Engineer: An arginine on a helix of the target meets both a loop and the framework of our antibody Fv. The target is an HxlR family DNA-binding transcriptional regulator from Bacteroidota.

Target sequence: MKKENSTNSINSQYLLNTCDFNYVLQLISGRWKSQIIFSIAHGNNRFSLIKNDLENISDQVLGRQLKMLEKEGIIERAEISETIPKGIKYTFTQKADSLIPLLRQLCYWGGQNRLTE

Starting Fv: VH: EVQLVESGAEVKKPGSSVKVSCKASGGTFIDSTLSWVRQAPGQGLEWMGRIMLFFFDTRYAQKFQGRVTITADESTSTAYMELSSLRSEDTAVYYCARLPNYGDDDGKDYWGQGTTVTVSS VL: QSALTQPASVSGSLGQSVTISCTGTSSLNLDRLLVSWYQQHPGKAPNLMIYDSKRASGVSNRFSGSKSGNTASLTISGLQAEDEADYYCSSRGAKNRVVFGGGTKLTVL

In silico complex, binder last:
Amino acid sequence: MKKENSTNSINSQYLLNTCDFNYVLQLISGRWKSQIIFSIAHGNNRFSLIKNDLENISDQVLGRQLKMLEKEGIIERAEISETIPKGIKYTFTQKADSLIPLLRQLCYWGGQNRLTE
Amino acid sequence: EVQLVESGAEVKKPGSSVKVSCKASGGTFIDSTLSWVRQAPGQGLEWMGRIMLFFFDTRYAQKFQGRVTITADESTSTAYMELSSLRSEDTAVYYCARLPNYGDDDGKDYWGQGTTVTVSS
Amino acid sequence: QSALTQPASVSGSLGQSVTISCTGTSSLNLDRLLVSWYQQHPGKAPNLMIYDSKRASGVSNRFSGSKSGNTASLTISGLQAEDEADYYCSSRGAKNRVVFGGGTKLTVL
Repeated sequence: MKKENSTNSINSQYLLNTCDFNYVLQLISGRWKSQIIFSIAHGNNRFSLIKNDLENISDQVLGRQLKMLEKEGIIERAEISETIPKGIKYTFTQKADSLIPLLRQLCYWGGQNRLTE
Repeated sequence: EVQLVESGAEVKKPGSSVKVSCKASGGTFIDSTLSWVRQAPGQGLEWMGRIMLFFFDTRYAQKFQGRVTITADESTSTAYMELSSLRSEDTAVYYCARLPNYGDDDGKDYWGQGTTVTVSS
Repeated sequence: QSALTQPASVSGSLGQSVTISCTGTSSLNLDRLLVSWYQQHPGKAPNLMIYDSKRASGVSNRFSGSKSGNTASLTISGLQAEDEADYYCSSRGAKNRVVFGGGTKLTVL
């Protein structure tokens, strides 16, 4: 019998169901998601630009992370009609447009409150 | 419509520092990424670094790492570039610039008028 | 030394076409990178002409950009006197640090 409810799966589902802030944390958590979001917010809207910005991420990992962000409704893909071959750019969705300023406020708070050595 | 206005020309001695300002108007300051590009007399363009104002994230060219500091003041819509330990080869025109976003349909760049910094004894 | 190599000068006669090359070096391979081209007249700030093979806003269709492997090219057709300027290619290296080529002076004969 396949184990369908690992401890990590049950904990993730619990967090999603109990607090809207935890939903936001799940959206941006992980090794790469927040870094990719920040890179796109910085204007790195092409795969090669995001990859160069993050350094040491593989094409396979970046591709998978971008698909996850797209599935969560954070980014969308668009064709760039004037390039040959047609390029792909990644832009924030309307859903994400209201999130990005909040993330900036968190970064500002972090900058004001981080402990320095 | 973005405009970038830089501070006036400076004459400095070797070993000192210079701080060049770039006041932005038109458009939203916080949504900008501002670069600093210098050009020595008769020479090419040299990118020094940039600040992404939305997250206050900075990145510098390796050549200038440790000597350049780029900062910004949102309340005055002004960015700053400070170059320390000046040498005669730092004599150049210093531009602030908004370089293009490659996916941008507008295809526009914006440059300050340039600030001449002369380093001489 | 720039990581992007351009010829120091090129020349052409009025009405001719010229091509300015920009080749990556060992520290910067253009094959999968985006390239921009800037024009600079004496005493003025640079002005964007081409970005990722597209013309910048307001740029004449006499200007076109292309890339093959590690070499990008700016082609200017129907040369006019005002095209006499310095031309720089640009791309992004590690951590998206911007790199400019050494520049090419175009002389219109």

Analyst: That is R104. Numbering runs sequentially along each chain; binder residues carry VH or VL, and the rest are the target's. All structures and outcomes here are computed rather than measured, so real binding may differ.

VH F54 and VH F55 lie against R104, which forms a salt bridge with VH E74. VH M52 covers H42, VL D52 pairs with R46, and the third VL loop runs along N52, D53 and E55. Each round starts from the template, the best design so far.

Engineer: What does VH Y102N do?

Analyst: Predicted affinity is about the same, so it is not kept. The tyrosine only grazes R46 and L49, while asparagine rests on N45 and hydrogen-bonds to the G43 backbone. Some VL packing on R46 and L49 disappears, perhaps offsetting that gain.

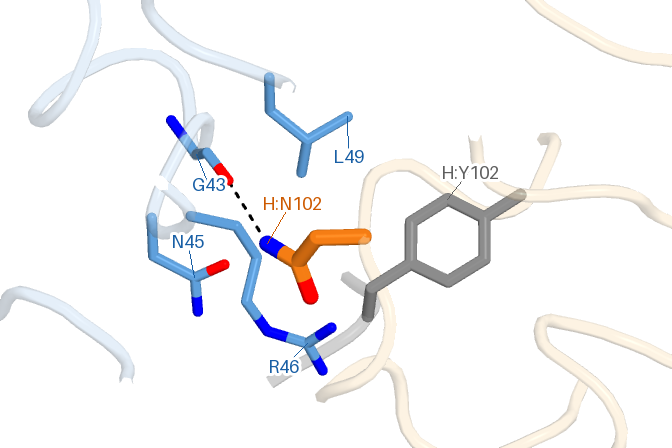
VH Y102N near G43, N45, R46 and L49, with the old side chain gray, the new one orange and target residues blue. These views use one predicted model apiece and draw its polar contacts as dashes; the text follows the consensus of the predictions, so the two can differ.

Engineer: And VH F55L + VL D52E?

Analyst: Predicted binding is weaker. The phenylalanine lies across F38, A41, R104 and C107, and the aspartate pairs with R46. Leucine offers less surface and glutamate moves the charge outward, but without a reliable modelled complex or separate substitutions, neither can be blamed.

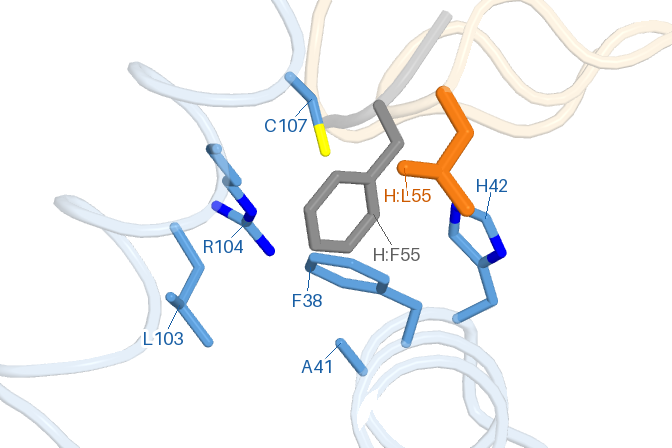
VH F55L with target F38, A41, R104 and C107.

Engineer: What about VL L34N + VL K54H?

Analyst: The pair has lower predicted affinity. In the template, VL L34 touches R46 and L49, and VL K54 touches E82. The variant cannot be placed with confidence, so a mismatch between polar asparagine and nonpolar L49 is only a possibility.

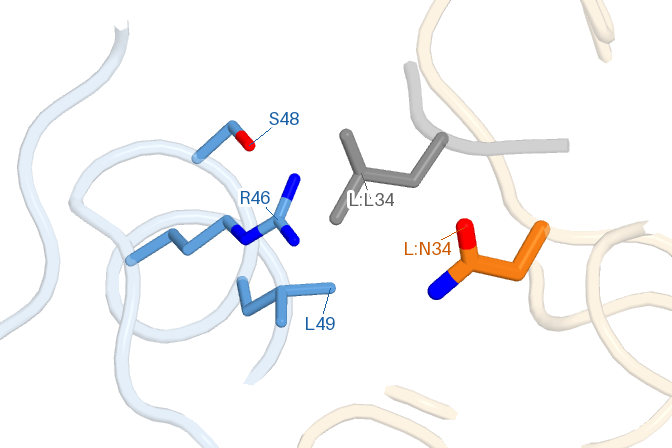
VL L34N beside target R46, S48 and L49.

Engineer: How does VH M52F fare?

Analyst: Predicted affinity is higher, and this becomes the template. Methionine contacts H42, while phenylalanine also reaches A41, and VL R92 gains a backbone hydrogen bond to N52. A broad, rigid ring probably covers this patch better than a flexible chain.

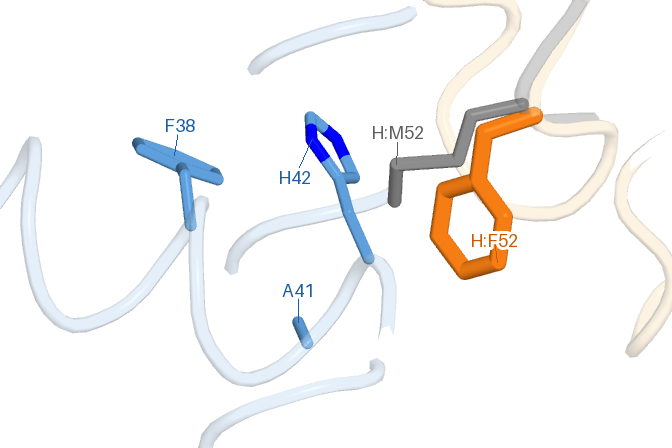
VH M52F with target F38, A41 and H42.

Engineer: What happens with VH L53P?

Analyst: Predicted binding hardly changes, and the template stays. Both residues merely brush R104, which may explain the tolerance. A new hydrogen bond from VH D57 to H42 brings no evident benefit.

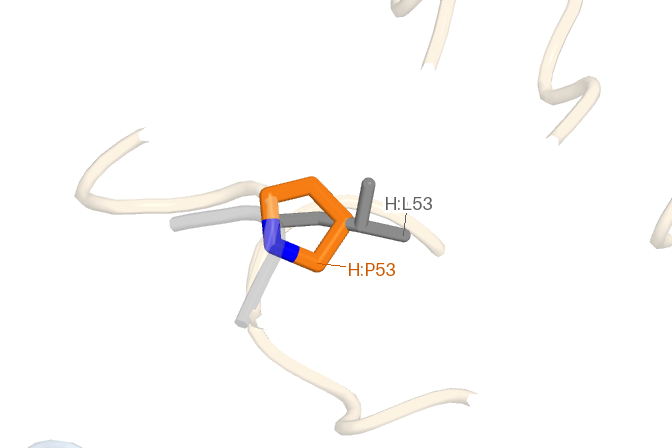
VH L53P, with no target residue near enough to draw.

Engineer: And VH T33N + VH N101F?

Analyst: Together they give weaker predicted binding. VH 33 loses its faint contact with H42, and VH 101 goes from skimming G43 and L49 to skimming H42. Despite new VL hydrogen bonds to N52, VH F52 loses A41 and VL L34 loses R46, suggesting disturbed packing.

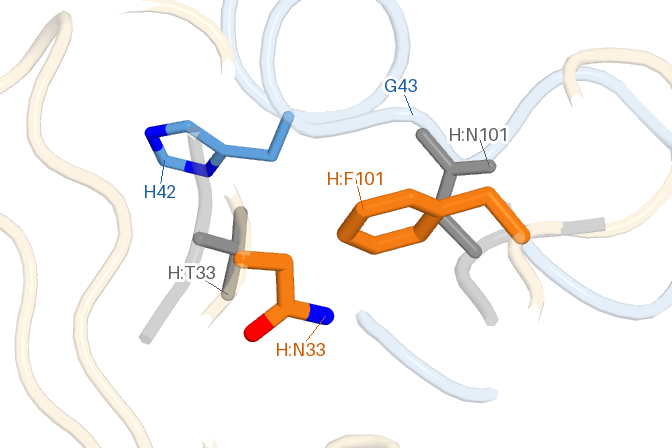
VH T33N + VH N101F near target H42 and G43.

Engineer: What does VH I30T do?

Analyst: It leaves predicted affinity level and is not carried forward. Isoleucine is only marginally in contact with R104 in this template, as is threonine, so little seems to depend on this side chain.

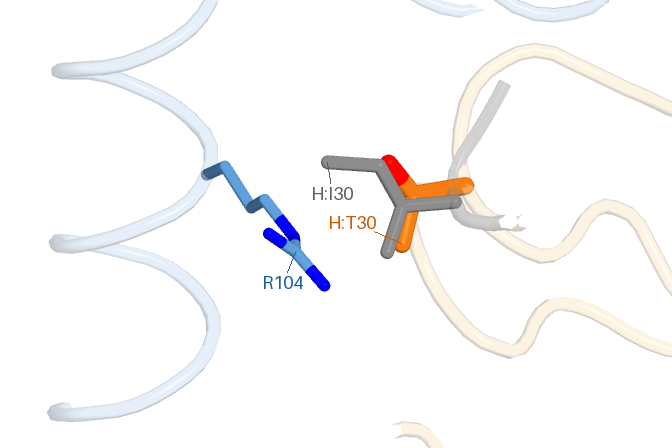
VH I30T beside target R104.

Engineer: How about VL K54Y?

Analyst: Predicted affinity is lower. Lysine lightly touches I80, E82 and T83, whereas tyrosine settles against I80, S81 and T83. The added packing does not explain the result, though losing a positive charge near E82 might.

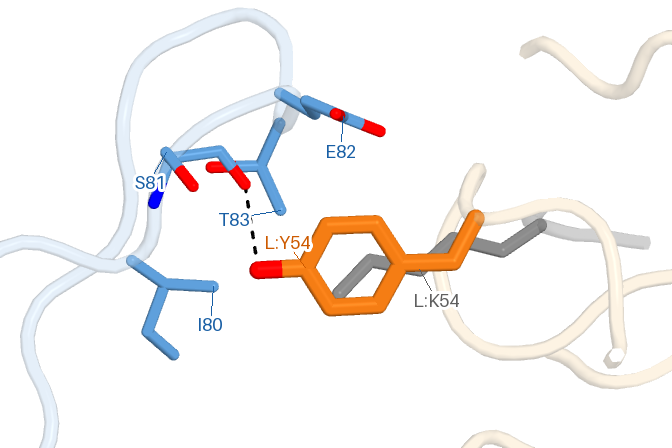
VL K54Y with target I80, S81, E82 and T83.

Engineer: And VH F52S + VL D52W?

Analyst: Predicted binding is far weaker. No dependable complex emerges, but serine lacks the ring that covers A41 and H42, and tryptophan lacks the charge that pairs with R46. Either loss, or both, could be responsible.

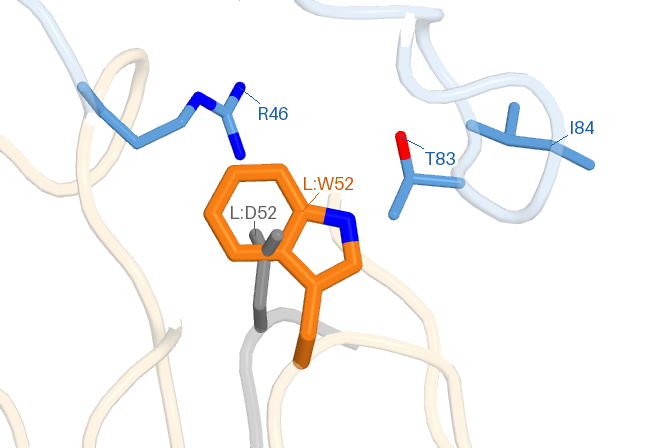
VL D52W near target R46, T83 and I84.

Engineer: What about VL D52Y?

Analyst: Predicted affinity comes out lower. The salt bridge to R46 goes, tyrosine finds no lasting contact, and VL L34 lifts off R46 and L49. New VH contacts with H42 apparently cannot compensate, which argues for a small acidic residue here.

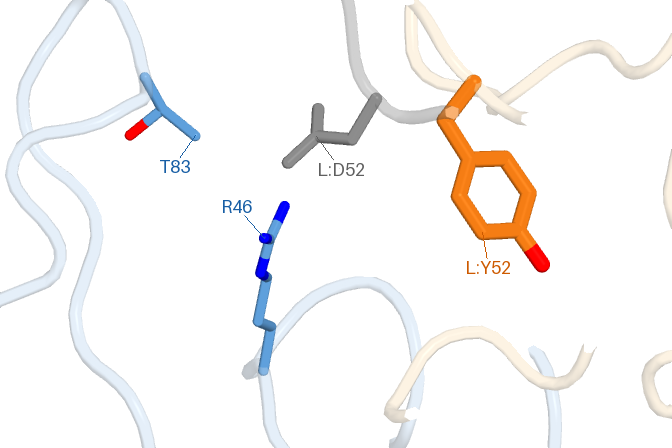
VL D52Y with target R46 and T83.

Engineer: How does VH F55R + VL L33F fare?

Analyst: It has weaker predicted binding. VH F55 spans F38, A41, L103, R104 and C107, while arginine retains only C107. VL 33 goes from grazing N52 to resting on L49 and N52. A positive charge in a largely nonpolar patch beside R104 is a plausible cause, though it is not isolated.

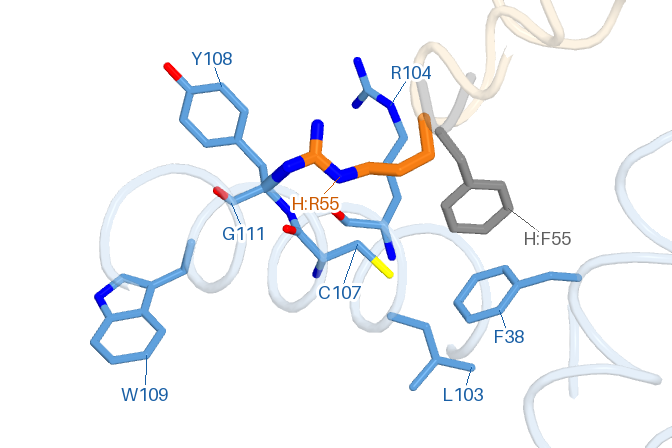
VH F55R with target F38, L103, R104 and C107.

Engineer: What happens with VH Y102N + VL K95R?

Analyst: Predicted binding is stronger, and both enter the template. VH 102 contacts L49 before and after. At VL 95, arginine keeps lysine's backbone bond to N52 and packing on E55, adding a salt bridge to E55 and a hydrogen bond to the D53 backbone. Its broad charged group suits such bridging. Since VH Y102N alone is neutral, arginine is the likelier contributor, although that comparison uses an earlier template.

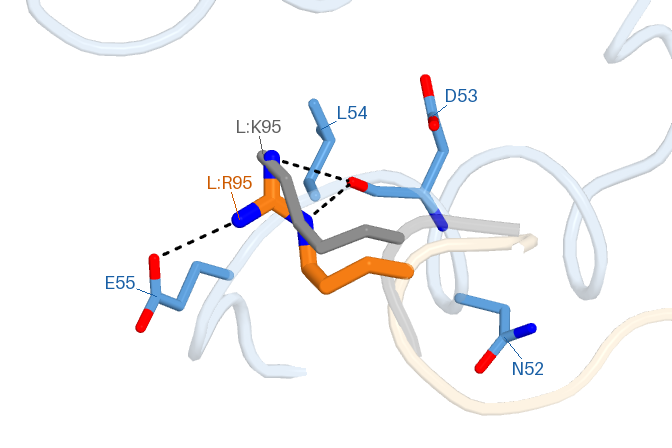
VL K95R along target N52, D53, L54 and E55.

Engineer: And VH R50S?

Analyst: Predicted affinity is essentially unchanged, so the template stands. Arginine leans on H42, while serine has no stable contact. VH F55 picks up H42, possibly compensating.

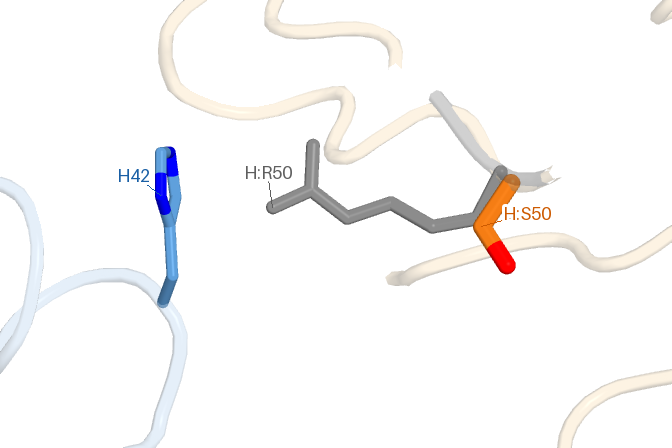
VH R50S beside target H42.

Engineer: What does VH F52H do?

Analyst: It lowers predicted affinity. Histidine keeps H42 but loses A41. Methionine also misses A41, so phenylalanine's advantage over both probably comes from a nonpolar ring large enough to reach that alanine.

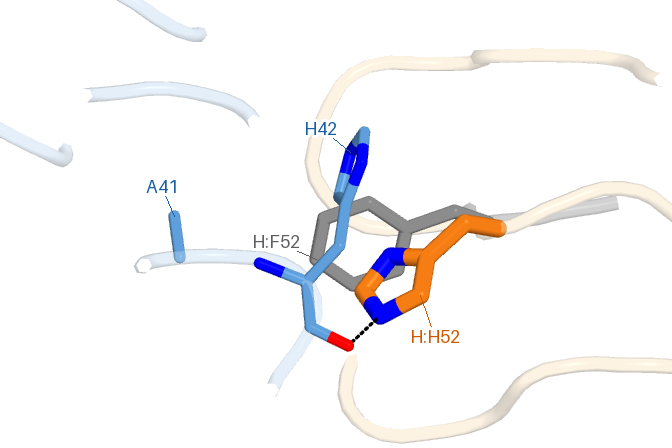
VH F52H with target A41 and H42.

Engineer: How about VH F54L?

Analyst: Predicted affinity is higher, and leucine joins the template. It keeps the I100 packing and the backbone hydrogen bond to R104, giving up the ring's packing on R104. VH L53 now bonds to R104, VH F55 reaches I100 and VH F56 reaches C107. The smaller side chain may let the loop seat better, even though some polar links to N52 and D53 are lost.

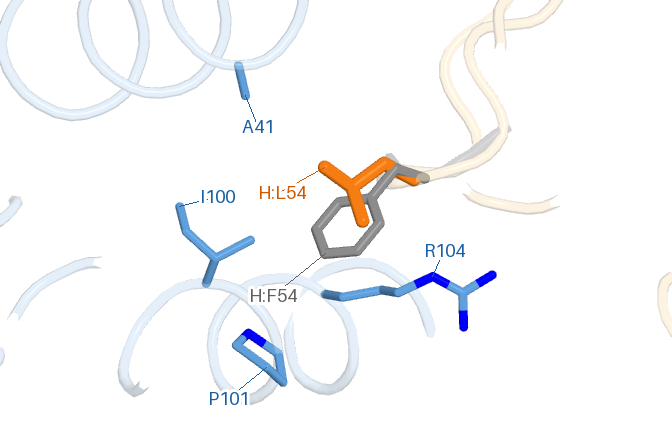
VH F54L near target A41, I100, P101 and R104.

Engineer: And VL N96L?

Analyst: Predicted binding is much weaker. In this template, asparagine hydrogen-bonds to H42 and N44 and has a backbone bond to D53. Leucine keeps only the packing on H42, while VH T33 and VH R50 lose their contacts with that histidine. The side chains are similar in size, so the polar amide is probably what matters.

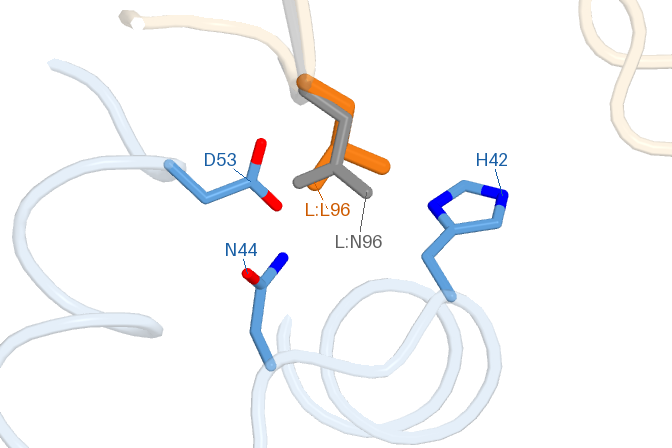
VL N96L with target H42, N44 and D53.

Engineer: What about VH L34I + VL L34P?

Analyst: The pair gives higher predicted affinity and is kept. VH 34 has no persistent target contact either way, and VL 34 stays on L49. Elsewhere, VH R59 regains its salt bridge to D53, VH N102 trades N44 and L49 for the G43 backbone, VH D104 bonds to N45, and VH L54 loses I100. The effect may be indirect, through loop shape, and cannot be assigned to either substitution.

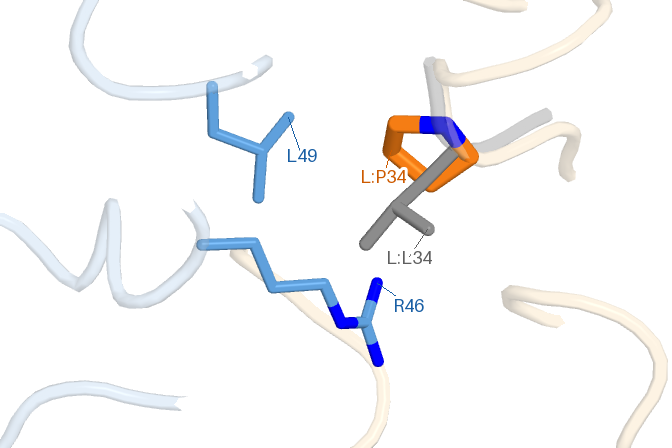
VL L34P beside target R46 and L49.

Engineer: Which design is best overall?

Analyst: That one, with far stronger predicted binding than the start and a confidently modelled interface. It carries VH L34I + VH M52F + VH F54L + VH Y102N + VL L34P + VL K95R.

Final Fv: VH: EVQLVESGAEVKKPGSSVKVSCKASGGTFIDSTISWVRQAPGQGLEWMGRIFLLFFDTRYAQKFQGRVTITADESTSTAYMELSSLRSEDTAVYYCARLPNNGDDDGKDYWGQGTTVTVSS VL: QSALTQPASVSGSLGQSVTISCTGTSSLNLDRLPVSWYQQHPGKAPNLMIYDSKRASGVSNRFSGSKSGNTASLTISGLQAEDEADYYCSSRGARNRVVFGGGTKLTVL

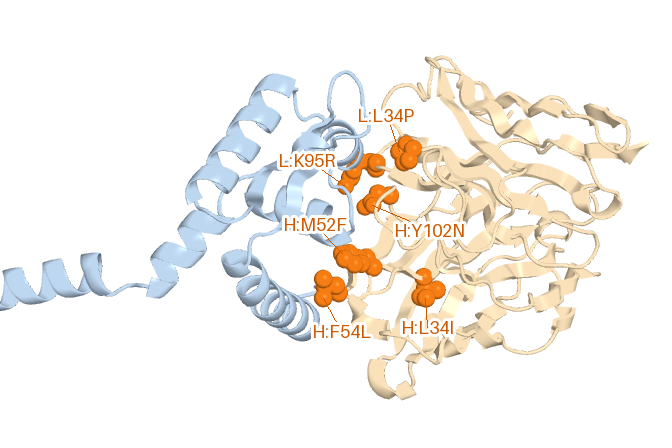
The whole final complex, with the target pale blue, the binder pale orange and side chains that differ from the start as orange spheres.

Engineer: So what does this target want from a binder?

Analyst: The predictions favor a nonpolar VH loop against the helices: phenylalanine at VH 52 over A41 and H42, the smaller leucine at VH 54, and probably phenylalanine at VH 55 among F38, L103, R104 and C107. On the polar side, they favor aspartate at VL 52 for R46, asparagine at VL 96 for hydrogen bonds around N44, and probably arginine at VL 95 for D53 and E55.

VH 30, VH 50 and VH 53 tolerate the substitutions tried. The predictions argue against aromatic residues at VL 52, tyrosine at VL 54, smaller or more polar residues at VH 52, and especially trading the amide at VL 96 for a nonpolar side chain.